Designing a nanobody against a Sphingomonas RelE/ParE family toxin

The target, a type II toxin-antitoxin system RelE/ParE family toxin from Sphingomonas: MRLVFSRPAANDLREIDHWIAHDNPSRAATFVRELRSACRDLLAFPKAYPVDPRYLPIEIHRRSHGRYVIFYRIGQDRLTIIGIVHSARDSGTILAPRLA

The starting nanobody, numbered sequentially along its chain: QVQLQESGGGLVQAGGSLRLSCAASGGIGSNYMMGWFRQAPGKEREFVAASSWSGGTTYYADSVRGRFTISRDNAKNTVYLEMNSLKPEDTAVYYCAATNLYLDAEGDWYSKHFWGQGTQVTVSS

Structure prediction before any mutation:
Amino acid sequence: MRLVFSRPAANDLREIDHWIAHDNPSRAATFVRELRSACRDLLAFPKAYPVDPRYLPIEIHRRSHGRYVIFYRIGQDRLTIIGIVHSARDSGTILAPRLA
Amino acid sequence: QVQLQESGGGLVQAGGSLRLSCAASGGIGSNYMMGWFRQAPGKEREFVAASSWSGGTTYYADSVRGRFTISRDNAKNTVYLEMNSLKPEDTAVYYCAATNLYLDAEGDWYSKHFWGQGTQVTVSS
Repeated sequence: MRLVFSRPAANDLREIDHWIAHDNPSRAATFVRELRSACRDLLAFPKAYPVDPRYLPIEIHRRSHGRYVIFYRIGQDRLTIIGIVHSARDSGTILAPRLA
Repeated sequence: QVQLQESGGGLVQAGGSLRLSCAASGGIGSNYMMGWFRQAPGKEREFVAASSWSGGTTYYADSVRGRFTISRDNAKNTVYLEMNSLKPEDTAVYYCAATNLYLDAEGDWYSKHFWGQGTQVTVSS
């Protein structure tokens, strides 16, 4: 199974990096590495984290990392990161256009 | 090349305990993650518990959290599942799983999963 970042998810990581780096560049680097490692680790046991019922019948899994939530989809040969969203934001509004 | 051998399954009464073992051999590296899955008749295989190779991070399905404990013995390349307060709903074939993570030449991550033959756990009421 291969790990894939969607274009919007890759952009989410760049935005998180830039947001944190304004105040703390060294923490931005370490936190983005933590997020990437958390995404990589999903490949080990993809079904270990729950399905978010808000997106049914599309099965979107979620994993928390700090104040961010990683949303991903399990395909036949690919685990696709759909988004990485701060928990204070409305992920439903953010993710809906990515799922169309 | 990687071989996983489960043991410790059996019949137990509700409220009882069992300890499953899984020994890994053949081509395992230091970077294998190990865990347990189970499959009841007519159901999909579901995640139960996992441990990182270092043993620093453990994962549990909500249905078993607080009742099951995963542990490991790195010297023996063995992972254990201690199952307490067993319920009839825990009846299943339990599979040991190992996952290795790889980085390809393009810098993309991928995984390979290895499975044991399974061990039957039956919980009577």

All structures and outcomes here are computed, so each verdict reflects a modelled interface and not a laboratory measurement.

1. In the nanobody's CDR3, Thr99 rests against target Ala44 and hydrogen-bonds to its backbone. What does Thr99→Asp do?

Prediction: The substitution is strongly deleterious, and the starting design remains the current lead. The variant cannot be placed on the target with confidence. A likely cause is the cost of burying a negative charge beside a nonpolar patch.

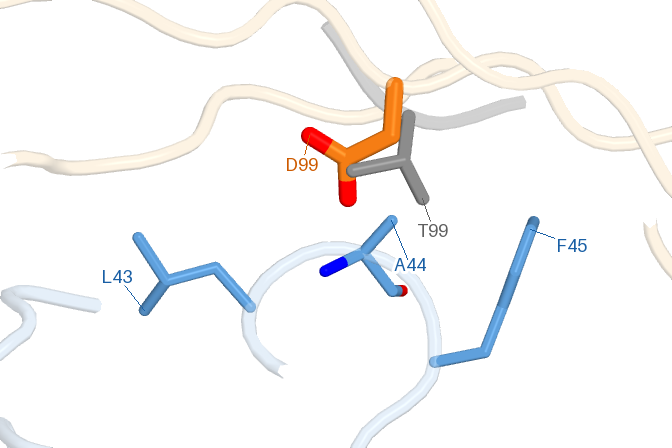
Thr99→Asp beside target Leu43, Ala44 and Phe45, with the old side chain gray, the new one orange and the target's residues blue. Here and below, any dashes link polar atoms that lie close in one sampled model; the discussion ignores those that don't recur across predictions.

2. Binder Leu101 lies against target Arg40 and Leu43, and binder Tyr110 against target Arg2. How does Leu101→Ala/Tyr110→Arg fare?

Prediction: Predicted affinity falls sharply, and the pair is discarded. No reliable complex emerges. Alanine may give up useful packing, and the new arginine may repel target Arg2, but the two effects cannot be separated.

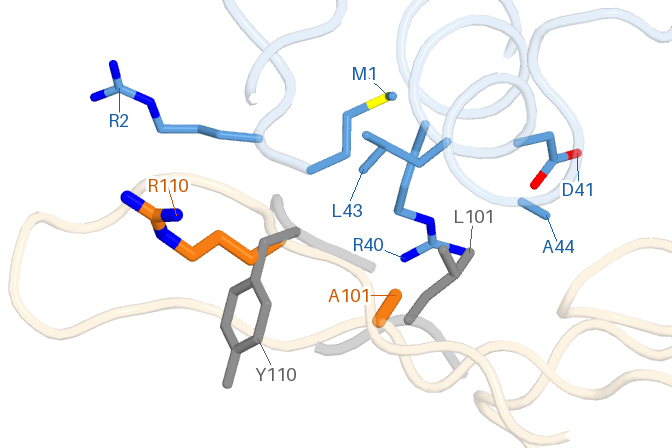
Leu101→Ala/Tyr110→Arg near target Arg2, Arg40 and Leu43.

3. Binder Thr99 still contacts target Ala44 and bonds to its backbone. What follows from Thr99→Ala?

Prediction: This is beneficial, and the variant becomes the current lead. Ala99 gives up the hydrogen bond but touches both Ala44 and Phe45 of the target. Elsewhere, binder Tyr59 gains a hydrogen bond to target Tyr49, and binder His113 meets target Phe45. The site seems to value nonpolar contact above threonine's hydroxyl.

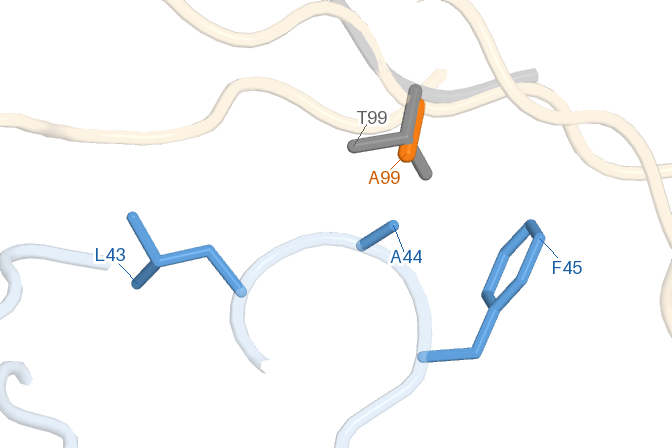
Thr99→Ala with target Leu43, Ala44 and Phe45.

4. The neighboring binder residue, Ala98, only grazes target Phe45. What is the effect of Ala98→Pro?

Prediction: Predicted affinity drops steeply, so Ala98 stays. The binding arrangement becomes uncertain. Proline restricts the backbone and lacks an amide hydrogen, so it may distort the base of CDR3.

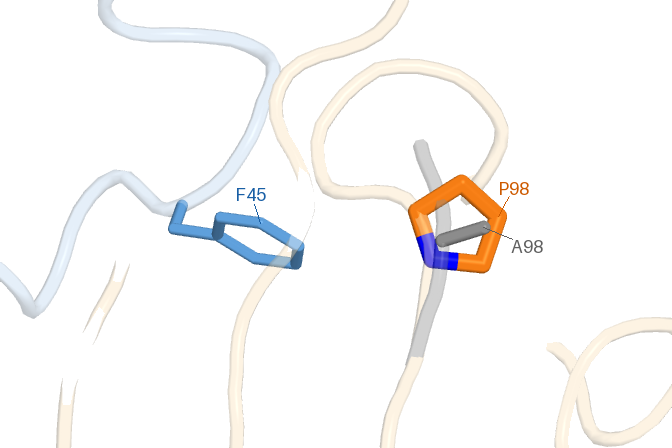
Ala98→Pro near target Phe45, with the variant superimposed on the earlier design's pose.

5. In CDR2, binder Tyr59 leans on target Tyr49 and forms a hydrogen bond with it. How does Tyr59→Phe compare?

Prediction: The substitution is neutral, and the current lead keeps its tyrosine. Phe59 still lies against target Tyr49, which suggests that the hydroxyl and its bond add little.

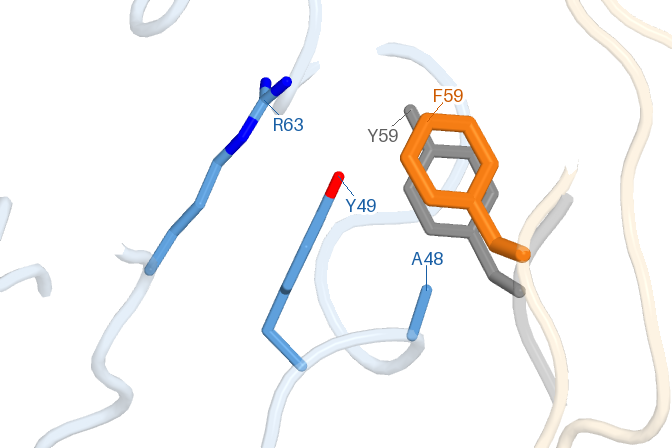
Tyr59→Phe among target Ala48, Tyr49 and Arg63.

6. The ring of Tyr110, in the binder's CDR3, sits against target Arg2. What happens with Tyr110→Ser?

Prediction: Predicted affinity holds steady, and the variant is not adopted. Ser110 only skims target Met1, Arg2 and Leu43. Among other shifts, binder Asp104 loses its salt bridge to Arg2, while binder Asp108 comes into contact with that arginine. Losses and gains may roughly cancel.

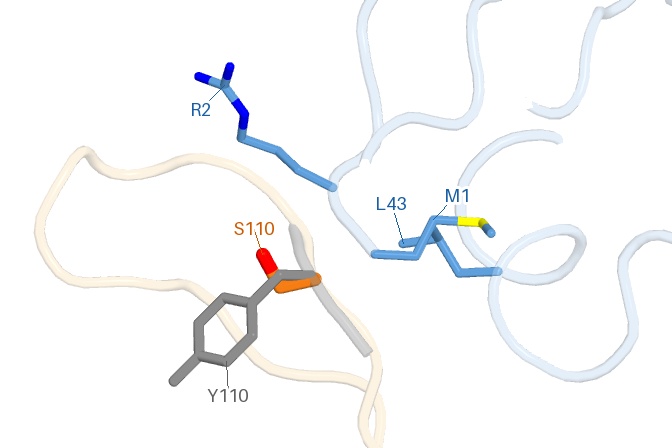
Tyr110→Ser beside target Met1, Arg2 and Leu43.

7. Met33, in the binder's CDR1, touches target Ala44 and Phe45. What does Met33→Phe bring?

Prediction: Predicted affinity rises, and Phe33 joins Ala99 in the current lead. The ring keeps both contacts and also reaches target Asp41. A broad, rigid side chain probably covers this end of the target helix better than flexible methionine does.

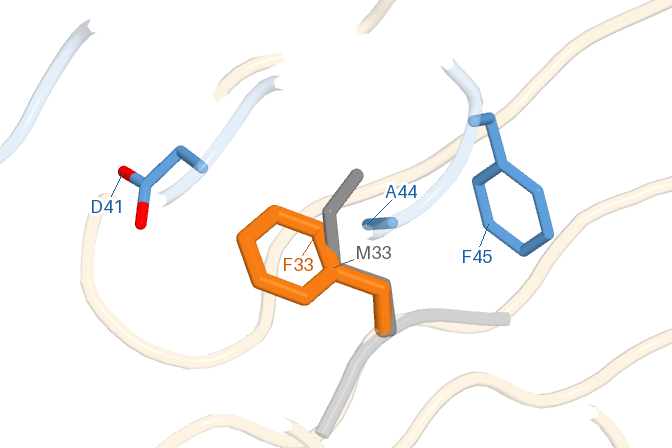
Met33→Phe with target Asp41, Ala44 and Phe45.

8. Binder Asn31 in CDR1 has no consistent target contact, while Asp104 in CDR3 forms a salt bridge with target Arg2. What comes of Asn31→Trp/Asp104→Trp?

Prediction: The pair is strongly deleterious and is dropped. Neither tryptophan settles against the target, and the salt bridge is gone. That bridge also disappears in the neutral variant 6, so its loss is an incomplete explanation. Either bulky ring might disturb its loop.

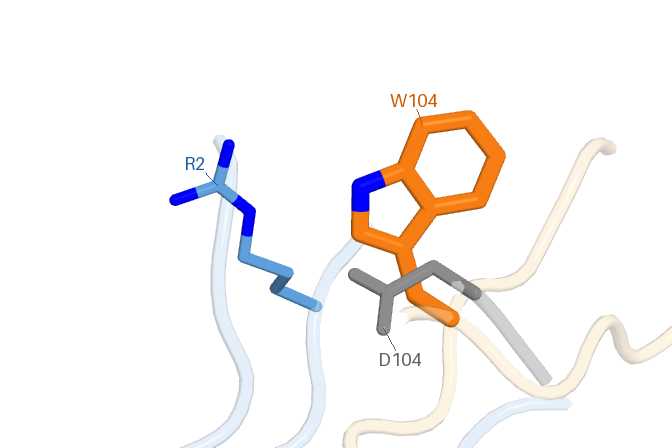
Asp104→Trp near target Arg2.

9. Binder Ala99 contacts target Ala44 and Phe45, and binder Leu101 contacts target Arg40 and Leu43. How does the design respond to Ala99→Lys/Leu101→Pro?

Prediction: There is a large fall in predicted affinity, and the current lead stands. Modelling finds no convincing bound arrangement. Lysine may bury a charge and proline may bend CDR3 out of shape; either could be enough.

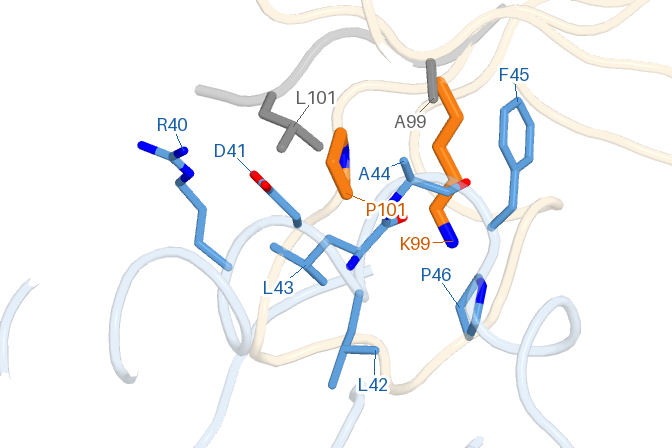
Ala99→Lys/Leu101→Pro superimposed on the earlier design's pose, near target Arg40, Leu43, Ala44 and Phe45.

10. Ser52, in the binder's CDR2, makes no lasting contact with the target. What does Ser52→Arg do?

Prediction: It is neutral, and Ser52 is retained. Arg52 forms a salt bridge with target Asp41 but also approaches the positive target Arg40, so repulsion may offset attraction. Elsewhere, the bridge from binder Asp104 to target Arg2 is lost, while binder Leu101 and Asp108 gain contacts.

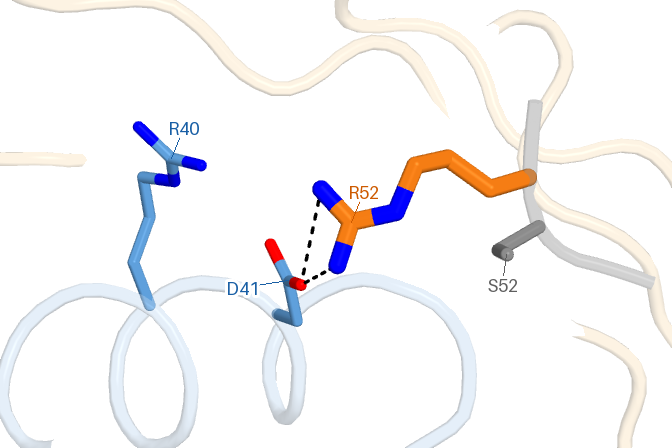
Ser52→Arg beside target Arg40 and Asp41.

11. Binder Met34 in CDR1 makes only glancing contact with target Phe45. What is the result of Met34→Trp?

Prediction: Predicted affinity is essentially unchanged, so Met34 stays. Tryptophan engages target Phe45 just as faintly, probably because this position usually faces the nanobody's own core.

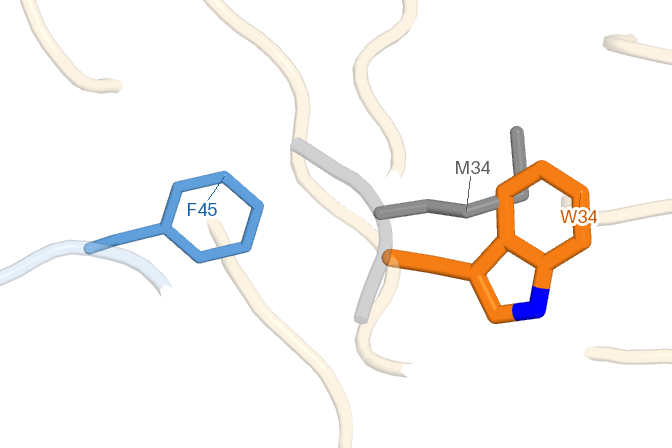
Met34→Trp near target Phe45.

12. In the binder's CDR3, Asp108 brushes target Arg2 and Tyr110 rests against it. How does Asp108→Val/Tyr110→Ser fare?

Prediction: The pair is beneficial, and both substitutions enter the current lead. Val108 lies against target Arg2, Ser110 makes only light contacts, and binder Glu106 gains a salt bridge to the same arginine. Tyr110→Ser alone is neutral in an earlier lead, which points to valine or the combination, perhaps through a better fit of the loop around Arg2.

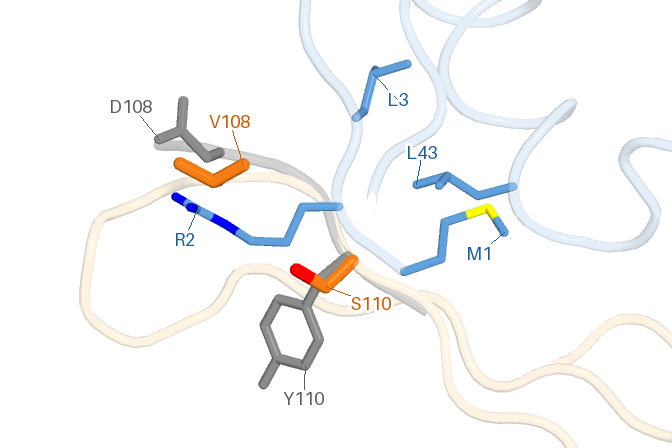
Asp108→Val/Tyr110→Ser with target Met1, Arg2, Leu3 and Leu43.

13. Binder Ser110 lightly touches target Met1, Arg2 and Leu43. Binder His113 hydrogen-bonds to the backbone of target Leu43 and Ala44 and contacts Phe45. What follows from Ser110→Trp/His113→Phe?

Prediction: Predicted affinity falls, and neither substitution is kept. Trp110 covers target Met1 and Arg2, and Phe113 still meets Phe45 but cannot make histidine's hydrogen bonds. Binder Asp104 and Glu106 also lose their bridges to Arg2. The missing polar interactions plausibly outweigh the added packing, though neither substitution can be singled out.

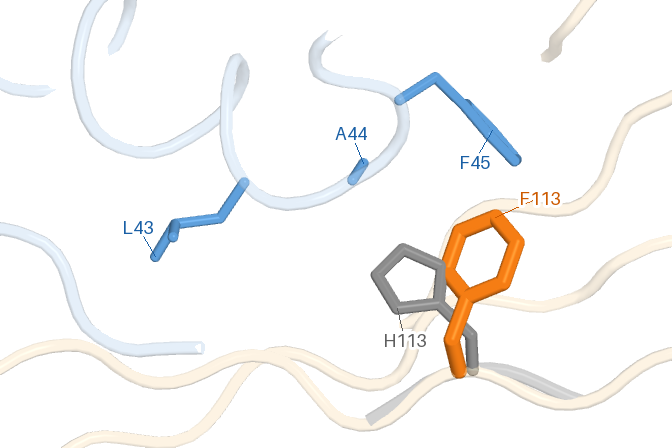
His113→Phe beside target Leu43, Ala44 and Phe45.

14. In CDR3, binder Ala97 touches target Phe45. Binder Trp109 spans target Leu3 and Arg40 and shares a backbone hydrogen bond with Leu3. What happens with Ala97→Leu/Trp109→Val?

Prediction: This variant is strongly deleterious and is set aside. Val109 keeps both interactions with target Leu3 but trades Arg40 for Leu43. Leu97 still touches target Phase45's position in the loop, while binder Ala99 and His113 lose contact with that residue, Phe45. Valine may be too small to replace tryptophan, leucine may crowd its neighbors, or both.

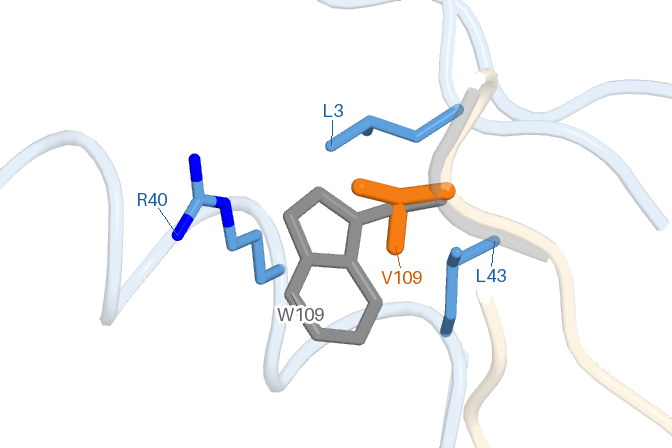
Trp109→Val among target Leu3, Arg40 and Leu43.

15. Binder Ala99 sits against target Ala44 and Phe45, while binder His113 touches Phe45 and bonds to the adjacent target backbone. What is the effect of Ala99→Tyr/His113→Val?

Prediction: The pair is neutral, leaving the current lead in place. Tyr99 contacts target Ala44, Phe45 and Pro46, whereas Val113 has no stable contact. The ring may compensate for the lost histidine. Position 99 can evidently hold a large residue in this setting, so charge looks a likelier problem there than size.

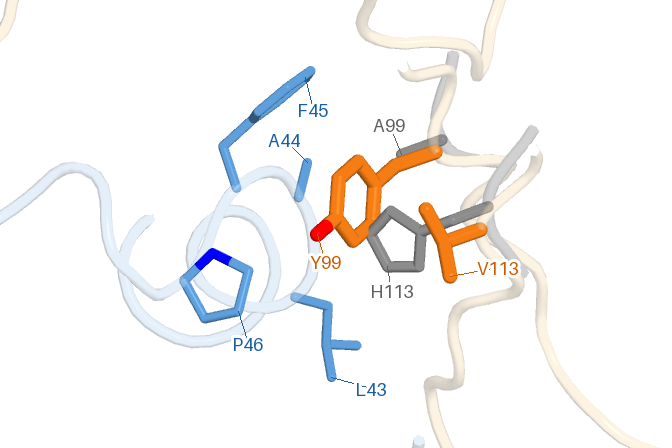
Ala99→Tyr/His113→Val with target Leu43, Ala44, Phe45 and Pro46.

16. In the current lead, binder Phe33 lies across target Asp41 and Ala44. How does Phe33→Leu compare?

Prediction: Predicted affinity falls a long way, and Phe33 is kept. Leu33 reaches only target Ala44, and binder His113 loses contact with target Phe45. Together with the methionine comparison, this suggests that the ring's reach and flat shape matter beyond simple hydrophobicity.

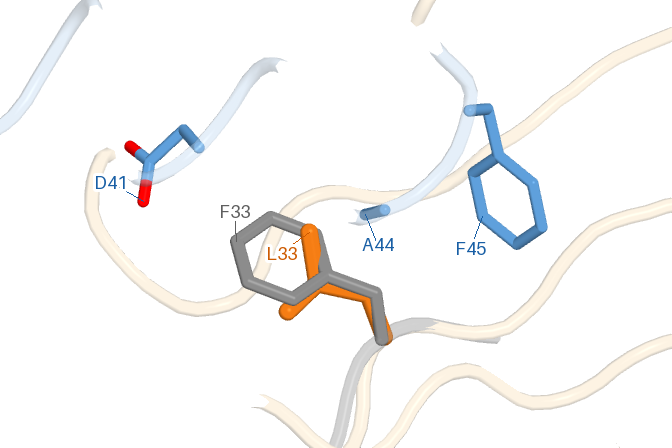
Phe33→Leu near target Asp41, Ala44 and Phe45.

17. Binder Ser52 still has no regular partner on the target. What does Ser52→Arg do now that Val108 and Ser110 are present?

Prediction: The substitution is again neutral and is not carried forward. Arg52 once more pairs with target Asp41 while sitting close to target Arg40, consistent with two charge effects that cancel.

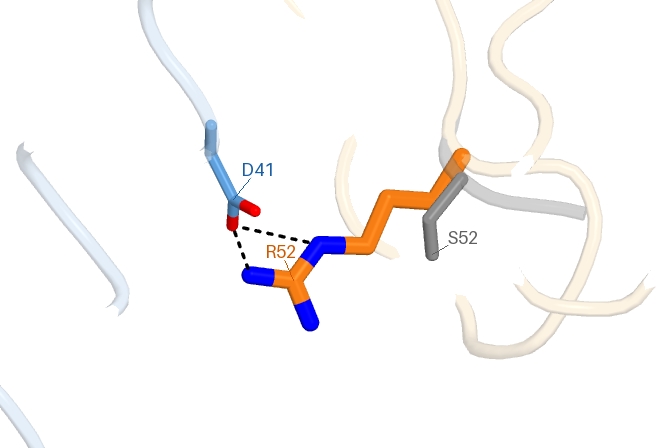
Ser52→Arg beside target Asp41.

18. In CDR3, binder Ser111 pairs backbone to backbone with target Met1. It also nestles against target Leu43 and hydrogen-bonds to that residue's backbone. What comes of Ser111→Tyr?

Prediction: The effect is strongly deleterious, so Ser111 remains. No trustworthy complex is obtained. Tyrosine is probably too large for the space and unable to put its hydroxyl where serine does.

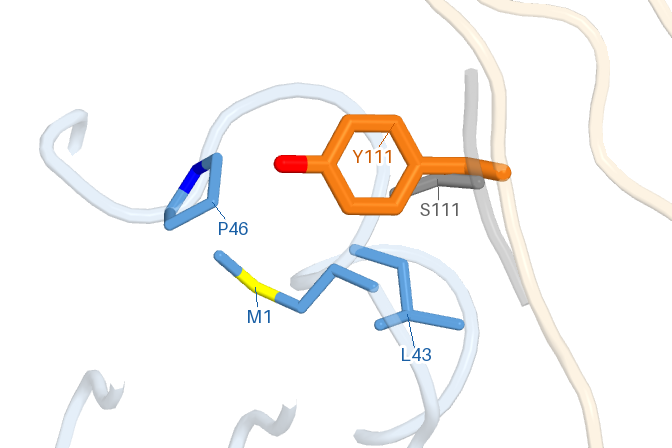
Ser111→Tyr with target Met1, Leu43 and Pro46.

The best design overall is variant 12, which carries Met33→Phe/Thr99→Ala/Asp108→Val/Tyr110→Ser. It is predicted to be far better than the starting nanobody, and its interface is modelled with moderate confidence.

Final sequence: QVQLQESGGGLVQAGGSLRLSCAASGGIGSNYFMGWFRQAPGKEREFVAASSWSGGTTYYADSVRGRFTISRDNAKNTVYLEMNSLKPEDTAVYYCAAANLYLDAEGVWSSKHFWGQGTQVTVSS

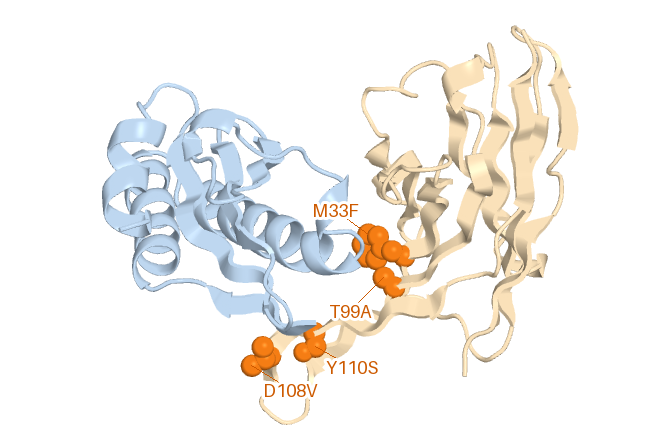
The whole final complex, with the target pale blue, the binder pale orange and the side chains that differ from the start as orange spheres.

What does this target want from a binder? Around target Ala44 and Phase45, the predictions favor a largely nonpolar surface, with an aromatic ring at binder position 33 and an uncharged residue at 99, where alanine outperforms threonine. Binder Phe37, Ala50 and Ala97 also surround target Phe45, while binder Leu101 covers target Arg40, Leu43 and Ala44. Binder Phe47 and Tyr59 extend the contact to target Ala48 and Tyr49, and phenylalanine serves about equally well at 59.

Along the target's first strand, the predictions favor a CDR3 that pairs with the backbone of Met1 and Leu3, using a small serine at binder position 111 and probably a large aromatic residue at 109. Target Arg2 is met by acidic side chains at binder positions 104 and 106 and by valine at 108, while 110 can be small. Binder His113 supplies hydrogen bonds to the target backbone, although its loss is tolerated alongside Tyr99.

The predictions argue against aspartate at binder position 99, proline at 98, leucine at 33 and a bulky ring at 111. Evidence from paired substitutions also advises caution about lysine at 99 and about replacing Leu101, Asp104 or Trp109. An added salt bridge from position 52 to target Asp41 brings no predicted gain, probably because target Arg40 lies so close.